The target is an SH3 domain-containing protein from Leptospira.

Target sequence: MKFFGEGDGCDGFNGNFLENNRENIILFYNLKEACSENTLKDIKCKIIPISNSFYFTQKIRCDNNKEYFNHQKPISSGLLKVYKDIKIETLALKSAIAKTNINLRKLPSISSTKFNCHFEHLPINSKLEPGDFTFIPKDYSMTVIGKTIEKDKIEGKENYWFLVIPATNAHNGCLLKQSDQLEGWVFGEYLEFIN

Starting minibinder sequence: MISFGYDEEEAKKVLEKAKKRILKDEEIMKENLSEKNLKELIDFIYNFDISDYLDMPPPFVFKEFEDSVNKLFYKQKREDKRKR

The predicted pose of the binder on its target:
């Protein structure tokens, strides 16, 4: 079982776990660092339900001062759901790449507030310097989990808005601990789907 | 991976396309990395195997792969900061 977190990309770990569902606790033991194979001390975490995500239903908060999100069941394509008062057609998890720098927005509208994201690790061919952006940089990948029911027209281009899980690691973060939203909206004209 | 309704062979093809896309930028890697860090990054790309991630939906595996590549590329900058 693998958890995505706001921690360092190499602060992930592999090992065993025991789950105590009565106390909502997970103990991780026999651990090694994801990148170095160095042995880690046992890590105890509390399971916390969340309701501010379209995809994630829980997170864990651990005694290493980090939080992680676990993968949930796959979402079947073609279901209609309402999330934050928006009708969304689900997609069975798709991968996409930004064809250009893509604004990441809180709502599926060109007038919507944009997320402020930090990118310390950019795609290898990027001409940008690491830093803060209100967009997902060109060639950065993301997971697409839903779309609007109806198309929008922006500058003569007709497309859906897509709901995406953007940056989810310690070095690239649009998902902050105190964020009220874990997923964002991008206009589909600027996506290249790779599966 | 099979448990998530994805065809394992199709997922392997998508990963191989991702590897090829990244390797087109090999000159950028050579220009920015020491011999040691270049070897580590190239070895990671060639040895990454989707079969090691059977408990994850393939799109998250693809994201993990690309994030790890970017992290390894920027390892040189982290090392340079520590020496200063």

All structures and effects on binding described here are computed predictions, plausible but not measured.

Carrying p.Met56Tyr, p.Phe73Trp and p.Tyr74Asn, the binder is probably weaker than the starting design, our initial reference. In a binder loop, Met56 lies against the target's Lys2, Phe4 and His71, whereas tyrosine keeps only His71. On helix 3, Trp73 still meets target Ile124, while Asn74 gains a hydrogen bond to the backbone of target Leu122 but loses Pro130. Reduced nonpolar contact may outweigh that bond.

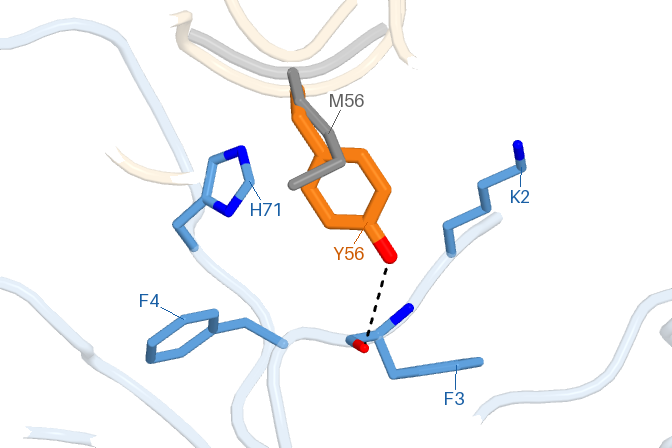
The p.Met56Tyr replacement near target Lys2, Phe4 and His71, with the old side chain gray, the new one orange and target residues blue. These views use one predicted model apiece and draw its polar contacts as dashes; the text goes by what most predictions agree on, which may be fewer bonds.

In our computational screen, p.Phe4Tyr, p.Glu64Asn and p.Asn70Tyr together are predicted to strengthen binding. On helix 3, Asn70 reaches only the target's His121 and Leu122; the larger tyrosine ring adds Pro123, Ile124 and Tyr140. Asn64 settles against the target's Gly7–Gly9 loop with a backbone hydrogen bond to Gly9, perhaps helped by removing a negative charge near target Asp8. Binder Tyr4 keeps the contact with target Pro74. The credit cannot be divided, and all three replacements enter the reference.

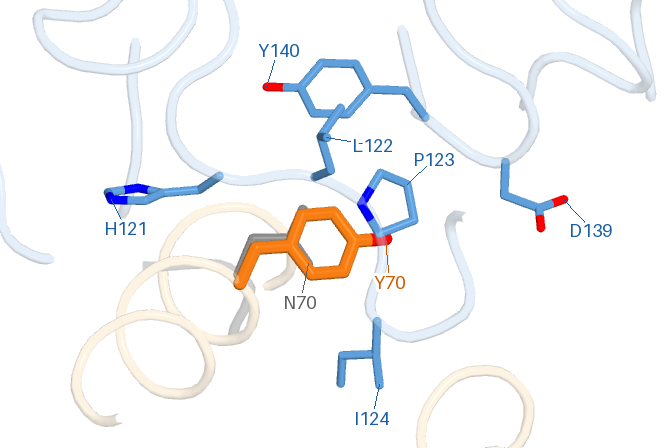
The p.Asn70Tyr replacement beside target His121, Leu122, Pro123, Ile124 and Tyr140.

Against the target, p.Ser3Asn, p.Asp25Ala, p.Lys63Arg and p.Phe73Lys make for a much worse predicted binder. No reliable bound arrangement emerges, so new contacts cannot be read. In the reference, binder Asp25 and Phe73 both rest on target Ile124, and binder Lys63 hydrogen-bonds to target Tyr140. Disturbing these neighboring supports together may be too much.

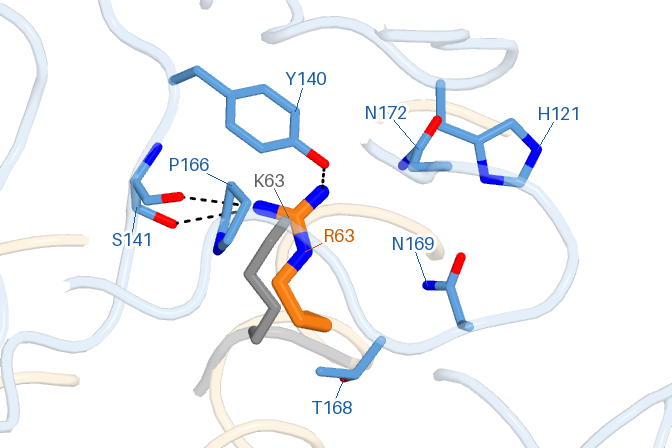
The p.Lys63Arg replacement near target Tyr140, Ser141 and Asn169.

Computed against the reference, p.Lys17Asn, p.Phe60Tyr and p.Tyr74Phe come out strongly negative for binding. Phe60, early in helix 3, nestles among the target's Tyr55, Phe56, His71, Thr143 and Ile165. Tyrosine loses these partners and only grazes target Phe4 and Phe69. Since binder positions 17 and 74 keep their contacts, the likeliest explanation is that this largely nonpolar site cannot accommodate the added hydroxyl.

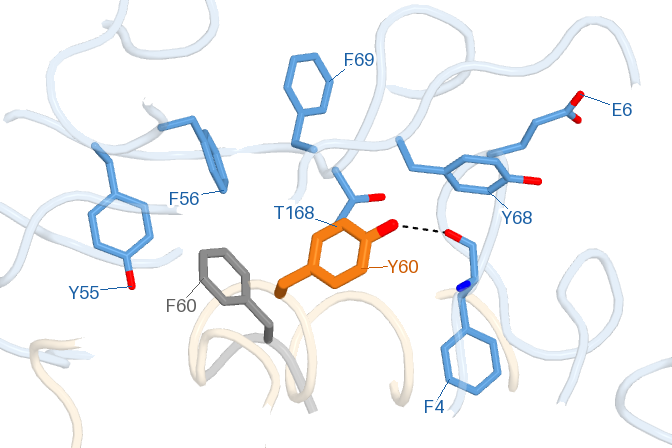
The p.Phe60Tyr replacement with target Phe4, Tyr55, Phe56 and Phe69.

For p.Arg21Ala, p.Tyr53Ala, p.Phe60Asn and p.Phe73Leu, the predicted call is greatly reduced binding. The complex cannot be placed with confidence. Small, polar asparagine is unlikely to fill the site of binder Phe60, and alanine cannot reproduce the reach of binder Arg21 to target Ile97 and the Asp139 backbone. Either loss could contribute.

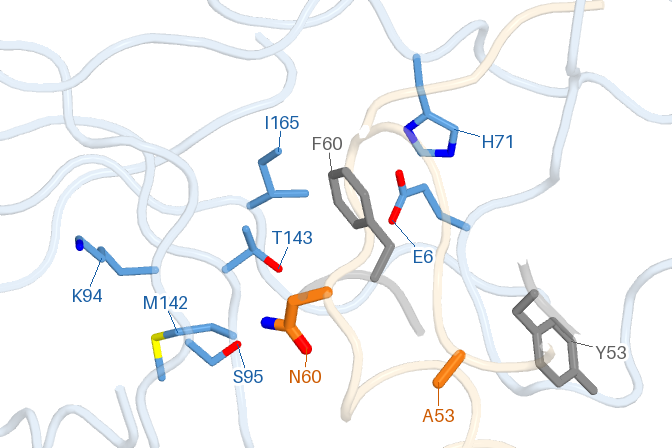
The p.Phe60Asn and p.Tyr53Ala replacements, laid onto the earlier design's pose, with target His71, Thr143 and Ile165.

In this binder, p.Tyr53Arg, p.Asp55Thr, p.Lys63Gln and p.Asp67Leu are expected to boost binding. On helix 3, Gln63 trades lysine's contacts with target Tyr140 and Ser141 for hydrogen bonds to both the backbone and side chain of Thr143. Leu67 gives up aspartate's hydrogen bonds but lies against the target's Tyr140, Ala167, Thr168, Asn169 and Asn172. Binder loop residues 53 and 55 make only glancing contact, so the helix pair probably matters more. This variant becomes the reference, with all four replacements.

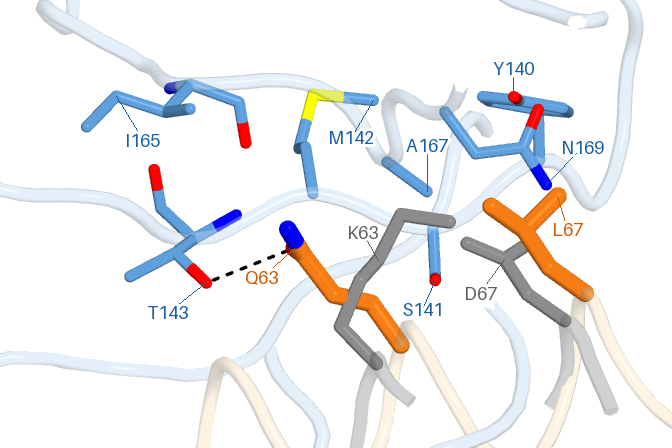
The p.Lys63Gln and p.Asp67Leu replacements among target Tyr140, Thr143, Ala167 and Asn169.

Carrying p.Met29Ile, p.Phe73Tyr and p.Tyr74Asp, the binder is probably far weaker than the reference. Binder positions 29 and 73 still touch target Ile124. Tyr74, however, had covered the target's His121, Leu122 and Pro130, and aspartate offers only a hydrogen bond to His121. A short, charged side chain seems a poor substitute for that ring.

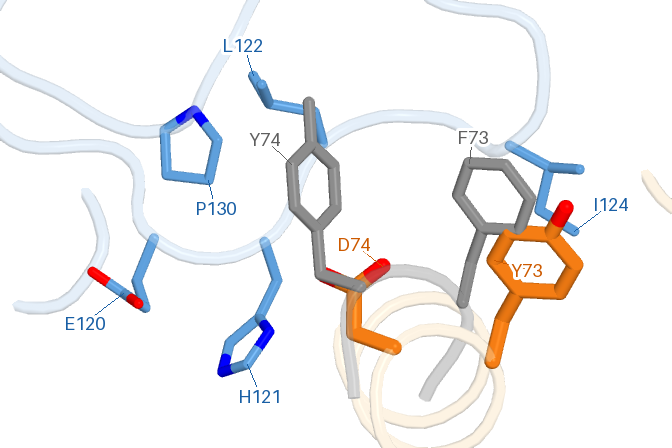
The p.Tyr74Asp and p.Phe73Tyr replacements near target His121, Leu122, Ile124 and Pro130.

Our screen predicts that p.Lys17Gln, p.Asn64Tyr and p.Tyr74Arg greatly weaken binding. Binder Arg74 hydrogen-bonds to the backbone of target Leu122 but leaves His121 and Pro130, suggesting that length cannot stand in for a flat ring. Binder Tyr64 bonds to the backbone of target Gly9 while losing Gly7, and binder Gln17 loosens the contact with target Ile194.

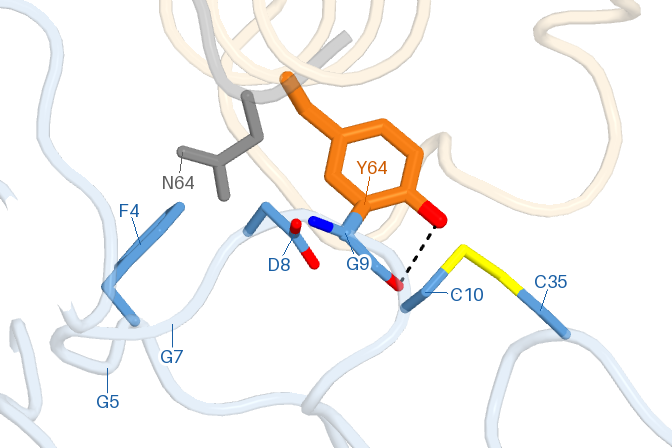
The p.Asn64Tyr replacement beside target Gly7, Asp8 and Gly9.

Against the target, p.Leu38Phe, p.Asn64Phe, p.Leu67Asp and p.Tyr74Asp make for a much poorer binder in the model. Binder Asp67 hydrogen-bonds to target Tyr140 but abandons leucine's other partners, and binder Asp74 again holds only target His121. Binder Phe64 loses target Gly7, while position 38 has no lasting contact. Exchanging two broad contacts for charged groups plausibly explains the drop.

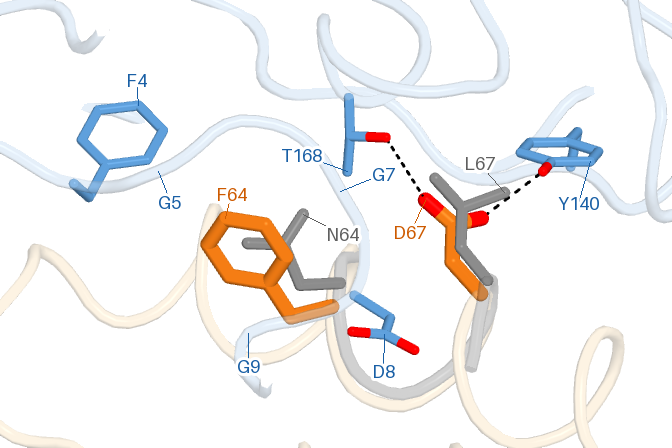
The p.Leu67Asp and p.Asn64Phe replacements with target Gly7, Asp8, Gly9 and Tyr140.

Computed against the reference, p.Glu10Gln, p.Arg53Gly, p.Gln63Ser and p.Phe73Ile are markedly negative for binding. Binder Ser63 hydrogen-bonds to target Ser141 instead of Thr143, which it may be too short to reach. Binder Ile73 still meets target Ile124, but nearby Tyr70 and Tyr74 slip off the target's Ile124 and Leu122, respectively. A new backbone bond from binder Gly53 to target Asn14 apparently does not compensate.

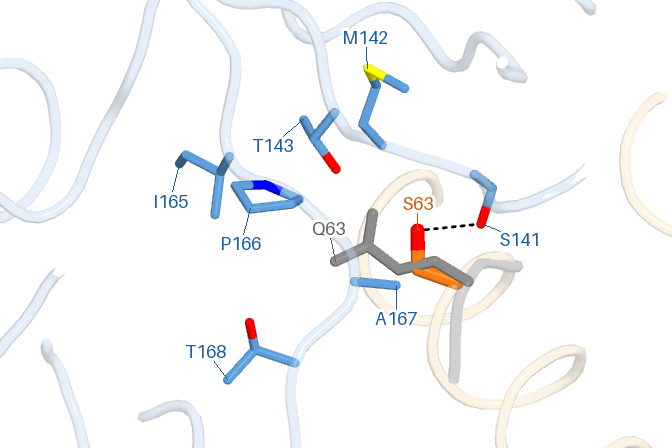
The p.Gln63Ser replacement near target Ser141, Thr143 and Ala167.

For p.Arg53Lys, p.Asn64Lys and p.Lys71Glu, the predicted call is essentially unchanged binding, and the reference stays. Binder Lys64 only brushes the target loop that asparagine hugged. Binder Glu71 keeps target His121 and gains a hydrogen bond to the Cys10 backbone, but approaches the like-charged Asp11. Binder Gln63 switches its backbone partner from target Thr143 to Ile165. Gains and losses may cancel.

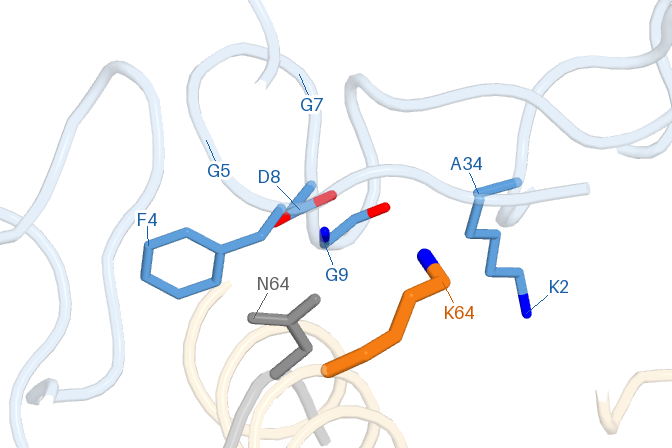
The p.Asn64Lys replacement beside target Gly7, Asp8 and Gly9.

In this binder, p.Arg21His, p.Met29Ile, p.Arg53Tyr and p.Tyr74Asp are expected to reduce binding. Binder Asp74 again loses target Leu122 and Pro130, and now sits near the negative Glu120. On helix 1, His21 keeps target Ile97 and adds a bond to the Asp139 backbone, while Lys24 forms a salt bridge with that same target residue. These gains may explain why the decline is milder than in the earlier Asp74 variants.

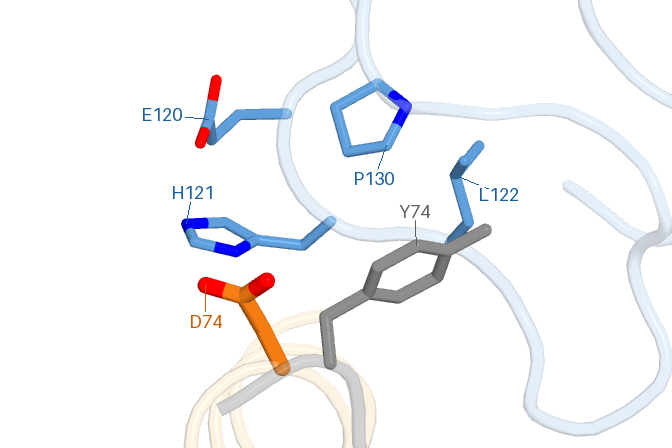
The p.Tyr74Asp replacement with target Glu120, His121, Leu122 and Pro130.

Carrying p.Thr55Gln, p.Phe60Lys and p.Lys71Asn, the binder is probably much weaker than the reference. Of the target residues surrounding binder Phe60, lysine retains only a faint touch on Ile165, and the binder shifts position. Burying a charge in this site is likely costly, even though binder Asn71 finds hydrogen bonds to target Asp8 and His121.

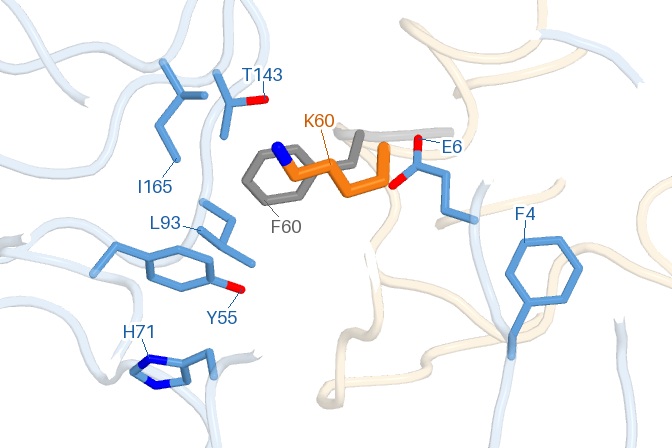
The p.Phe60Lys replacement among target Tyr55, His71, Leu93, Thr143 and Ile165.

In our computational screen, p.Tyr6Leu, p.Leu54Ile and p.Gln63Asp are predicted to weaken binding sharply. Like serine, binder Asp63 bonds to target Ser141 in place of Thr143. The binder moves, and its Phe60 loses target Tyr55. Binder positions 6 and 54 have little direct contact, so the short, charged residue at 63 is the main suspect, although loop changes could also affect the fold.

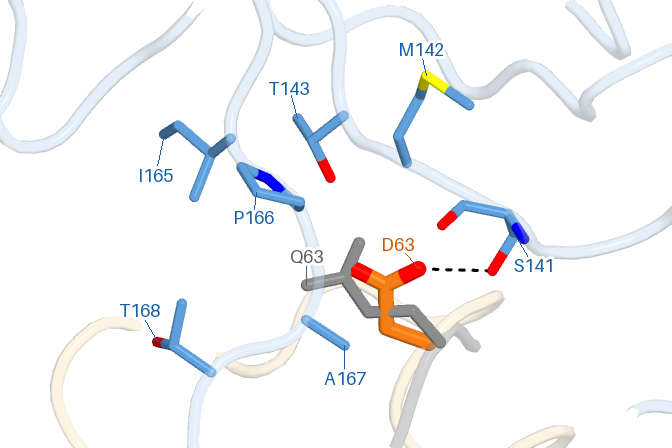
The p.Gln63Asp replacement near target Ser141, Thr143 and Ala167.

Against the target, p.Tyr4Gln, p.Gly5Met, p.Arg53Lys and p.Gln63Leu make for a worse predicted binder. Binder Leu63 fits against the target's Ser141, Met142 and Ala167, but its side chain cannot form glutamine's hydrogen bonds to Thr143. Binder positions 4 and 5 also release target Pro74, so the cost may be shared.

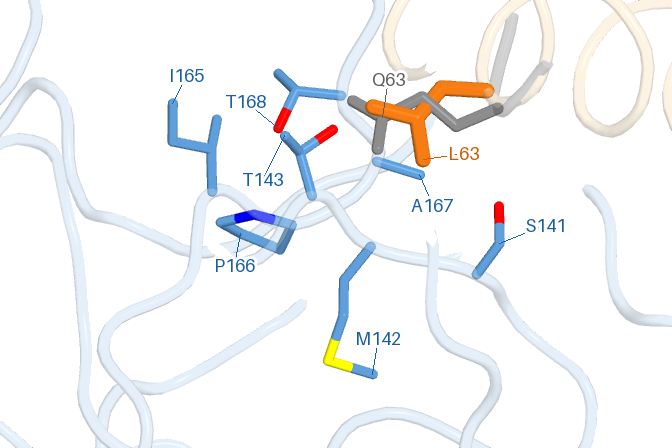
The p.Gln63Leu replacement with target Ser141, Met142, Thr143 and Ala167.

Computed against the reference, p.Gln63Lys, p.Asn64Lys and p.Tyr70Asn are strongly negative for binding. Binder Lys63 leaves target Thr143 for the backbones of Ser141 and Pro166, and neighboring binder Leu67 loses much of its contact. Binder Asn70 bonds to the target's His121 and Leu122 backbones but no longer reaches Pro123 or Ile124. Lys64 appeared in a neutral variant, which points toward the two reversions.

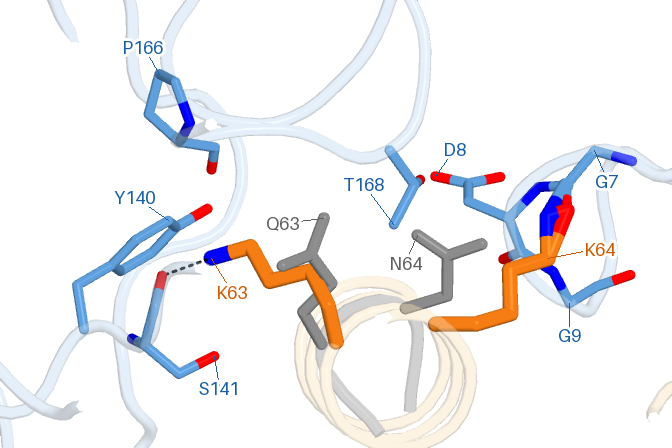
The p.Gln63Lys and p.Asn64Lys replacements near target Gly7, Gly9, Ser141 and Pro166.

For p.Val14Ala, p.Asn64Leu and p.Leu67Asp, the predicted call is reduced binding. Binder Asp67 hydrogen-bonds to target Tyr140, Asn169 and Asn172 but loses Ala167 and Thr168. Binder Ala14, on helix 1, no longer reaches target Ile194, and binder Leu64 touches only target Asp8. Again, added hydrogen bonds do not seem to repay lost packing.

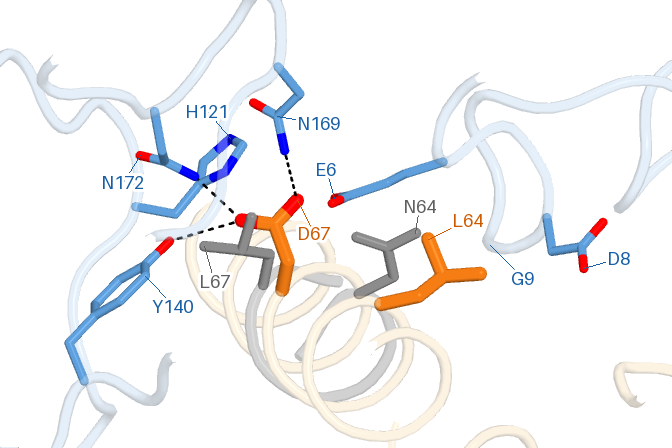
The p.Leu67Asp and p.Asn64Leu replacements with target Asp8, Tyr140, Asn169 and Asn172.

In this binder, p.Leu54Tyr, p.Ser68Trp and p.Tyr74Leu are expected to reduce binding greatly. Binder Trp68 spreads over the target's Gly7–Gly9 loop and bonds to the Gly7 backbone, but appears to displace binder Asn64. Binder Leu74 merely skims target Glu120 and His121, suggesting that hydrophobicity without the ring's shape is insufficient.

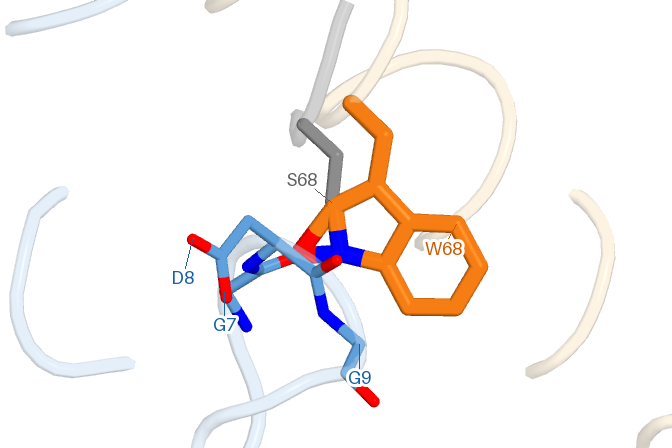
The p.Ser68Trp replacement beside target Gly7, Asp8 and Gly9.

The best design overall carries p.Phe4Tyr, p.Tyr53Arg, p.Asp55Thr, p.Lys63Gln, p.Glu64Asn, p.Asp67Leu and p.Asn70Tyr. It is predicted to bind far better than the starting design, with a confidently modelled interface.

Final sequence: MISYGYDEEEAKKVLEKAKKRILKDEEIMKENLSEKNLKELIDFIYNFDISDRLTMPPPFVFQNFELSVYKLFYKQKREDKRKR

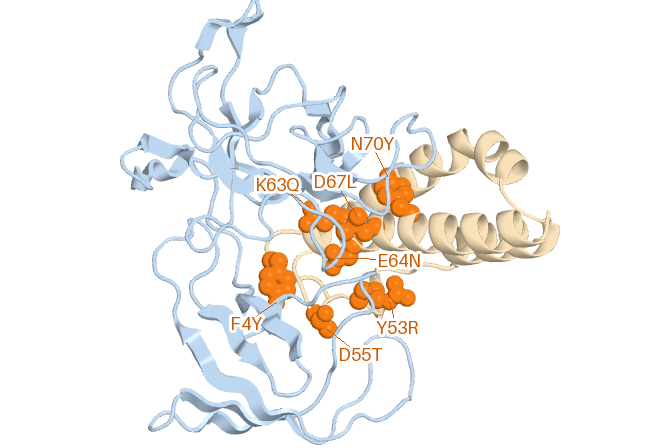
The whole final complex, with the target pale blue, the binder pale orange and side chains that differ from the start as orange spheres.

The predictions favor an interface carried mainly by binder helix 3, although every replacement was tested in combination, so individual roles remain inferences. Position 60 suits phenylalanine, seated among the target's Tyr55, His71, Leu93, Thr143 and Ile165. Position 63 suits glutamine, a neutral hydrogen-bonding group that reaches target Thr143, and position 67 suits leucine against target Tyr140 and Ala167–Asn169. Aromatic rings at 70 and 74, both tyrosine here, cover the target's His121–Ile124 stretch and Pro130. Compact residues at binder positions 64 and 68 fit the target's Gly7–Gly9 loop, while helix 1 adds support at target Ile97, Ile124 and Ile194.

The predictions disfavor polar or charged side chains at binder position 60, even tyrosine, along with short or charged ones at 63, aspartate at 67, loss of the ring at 70 or 74, and bulky aromatics at 64 or 68. Above all, they favor keeping broad, well-fitted packing over trading it for isolated hydrogen bonds.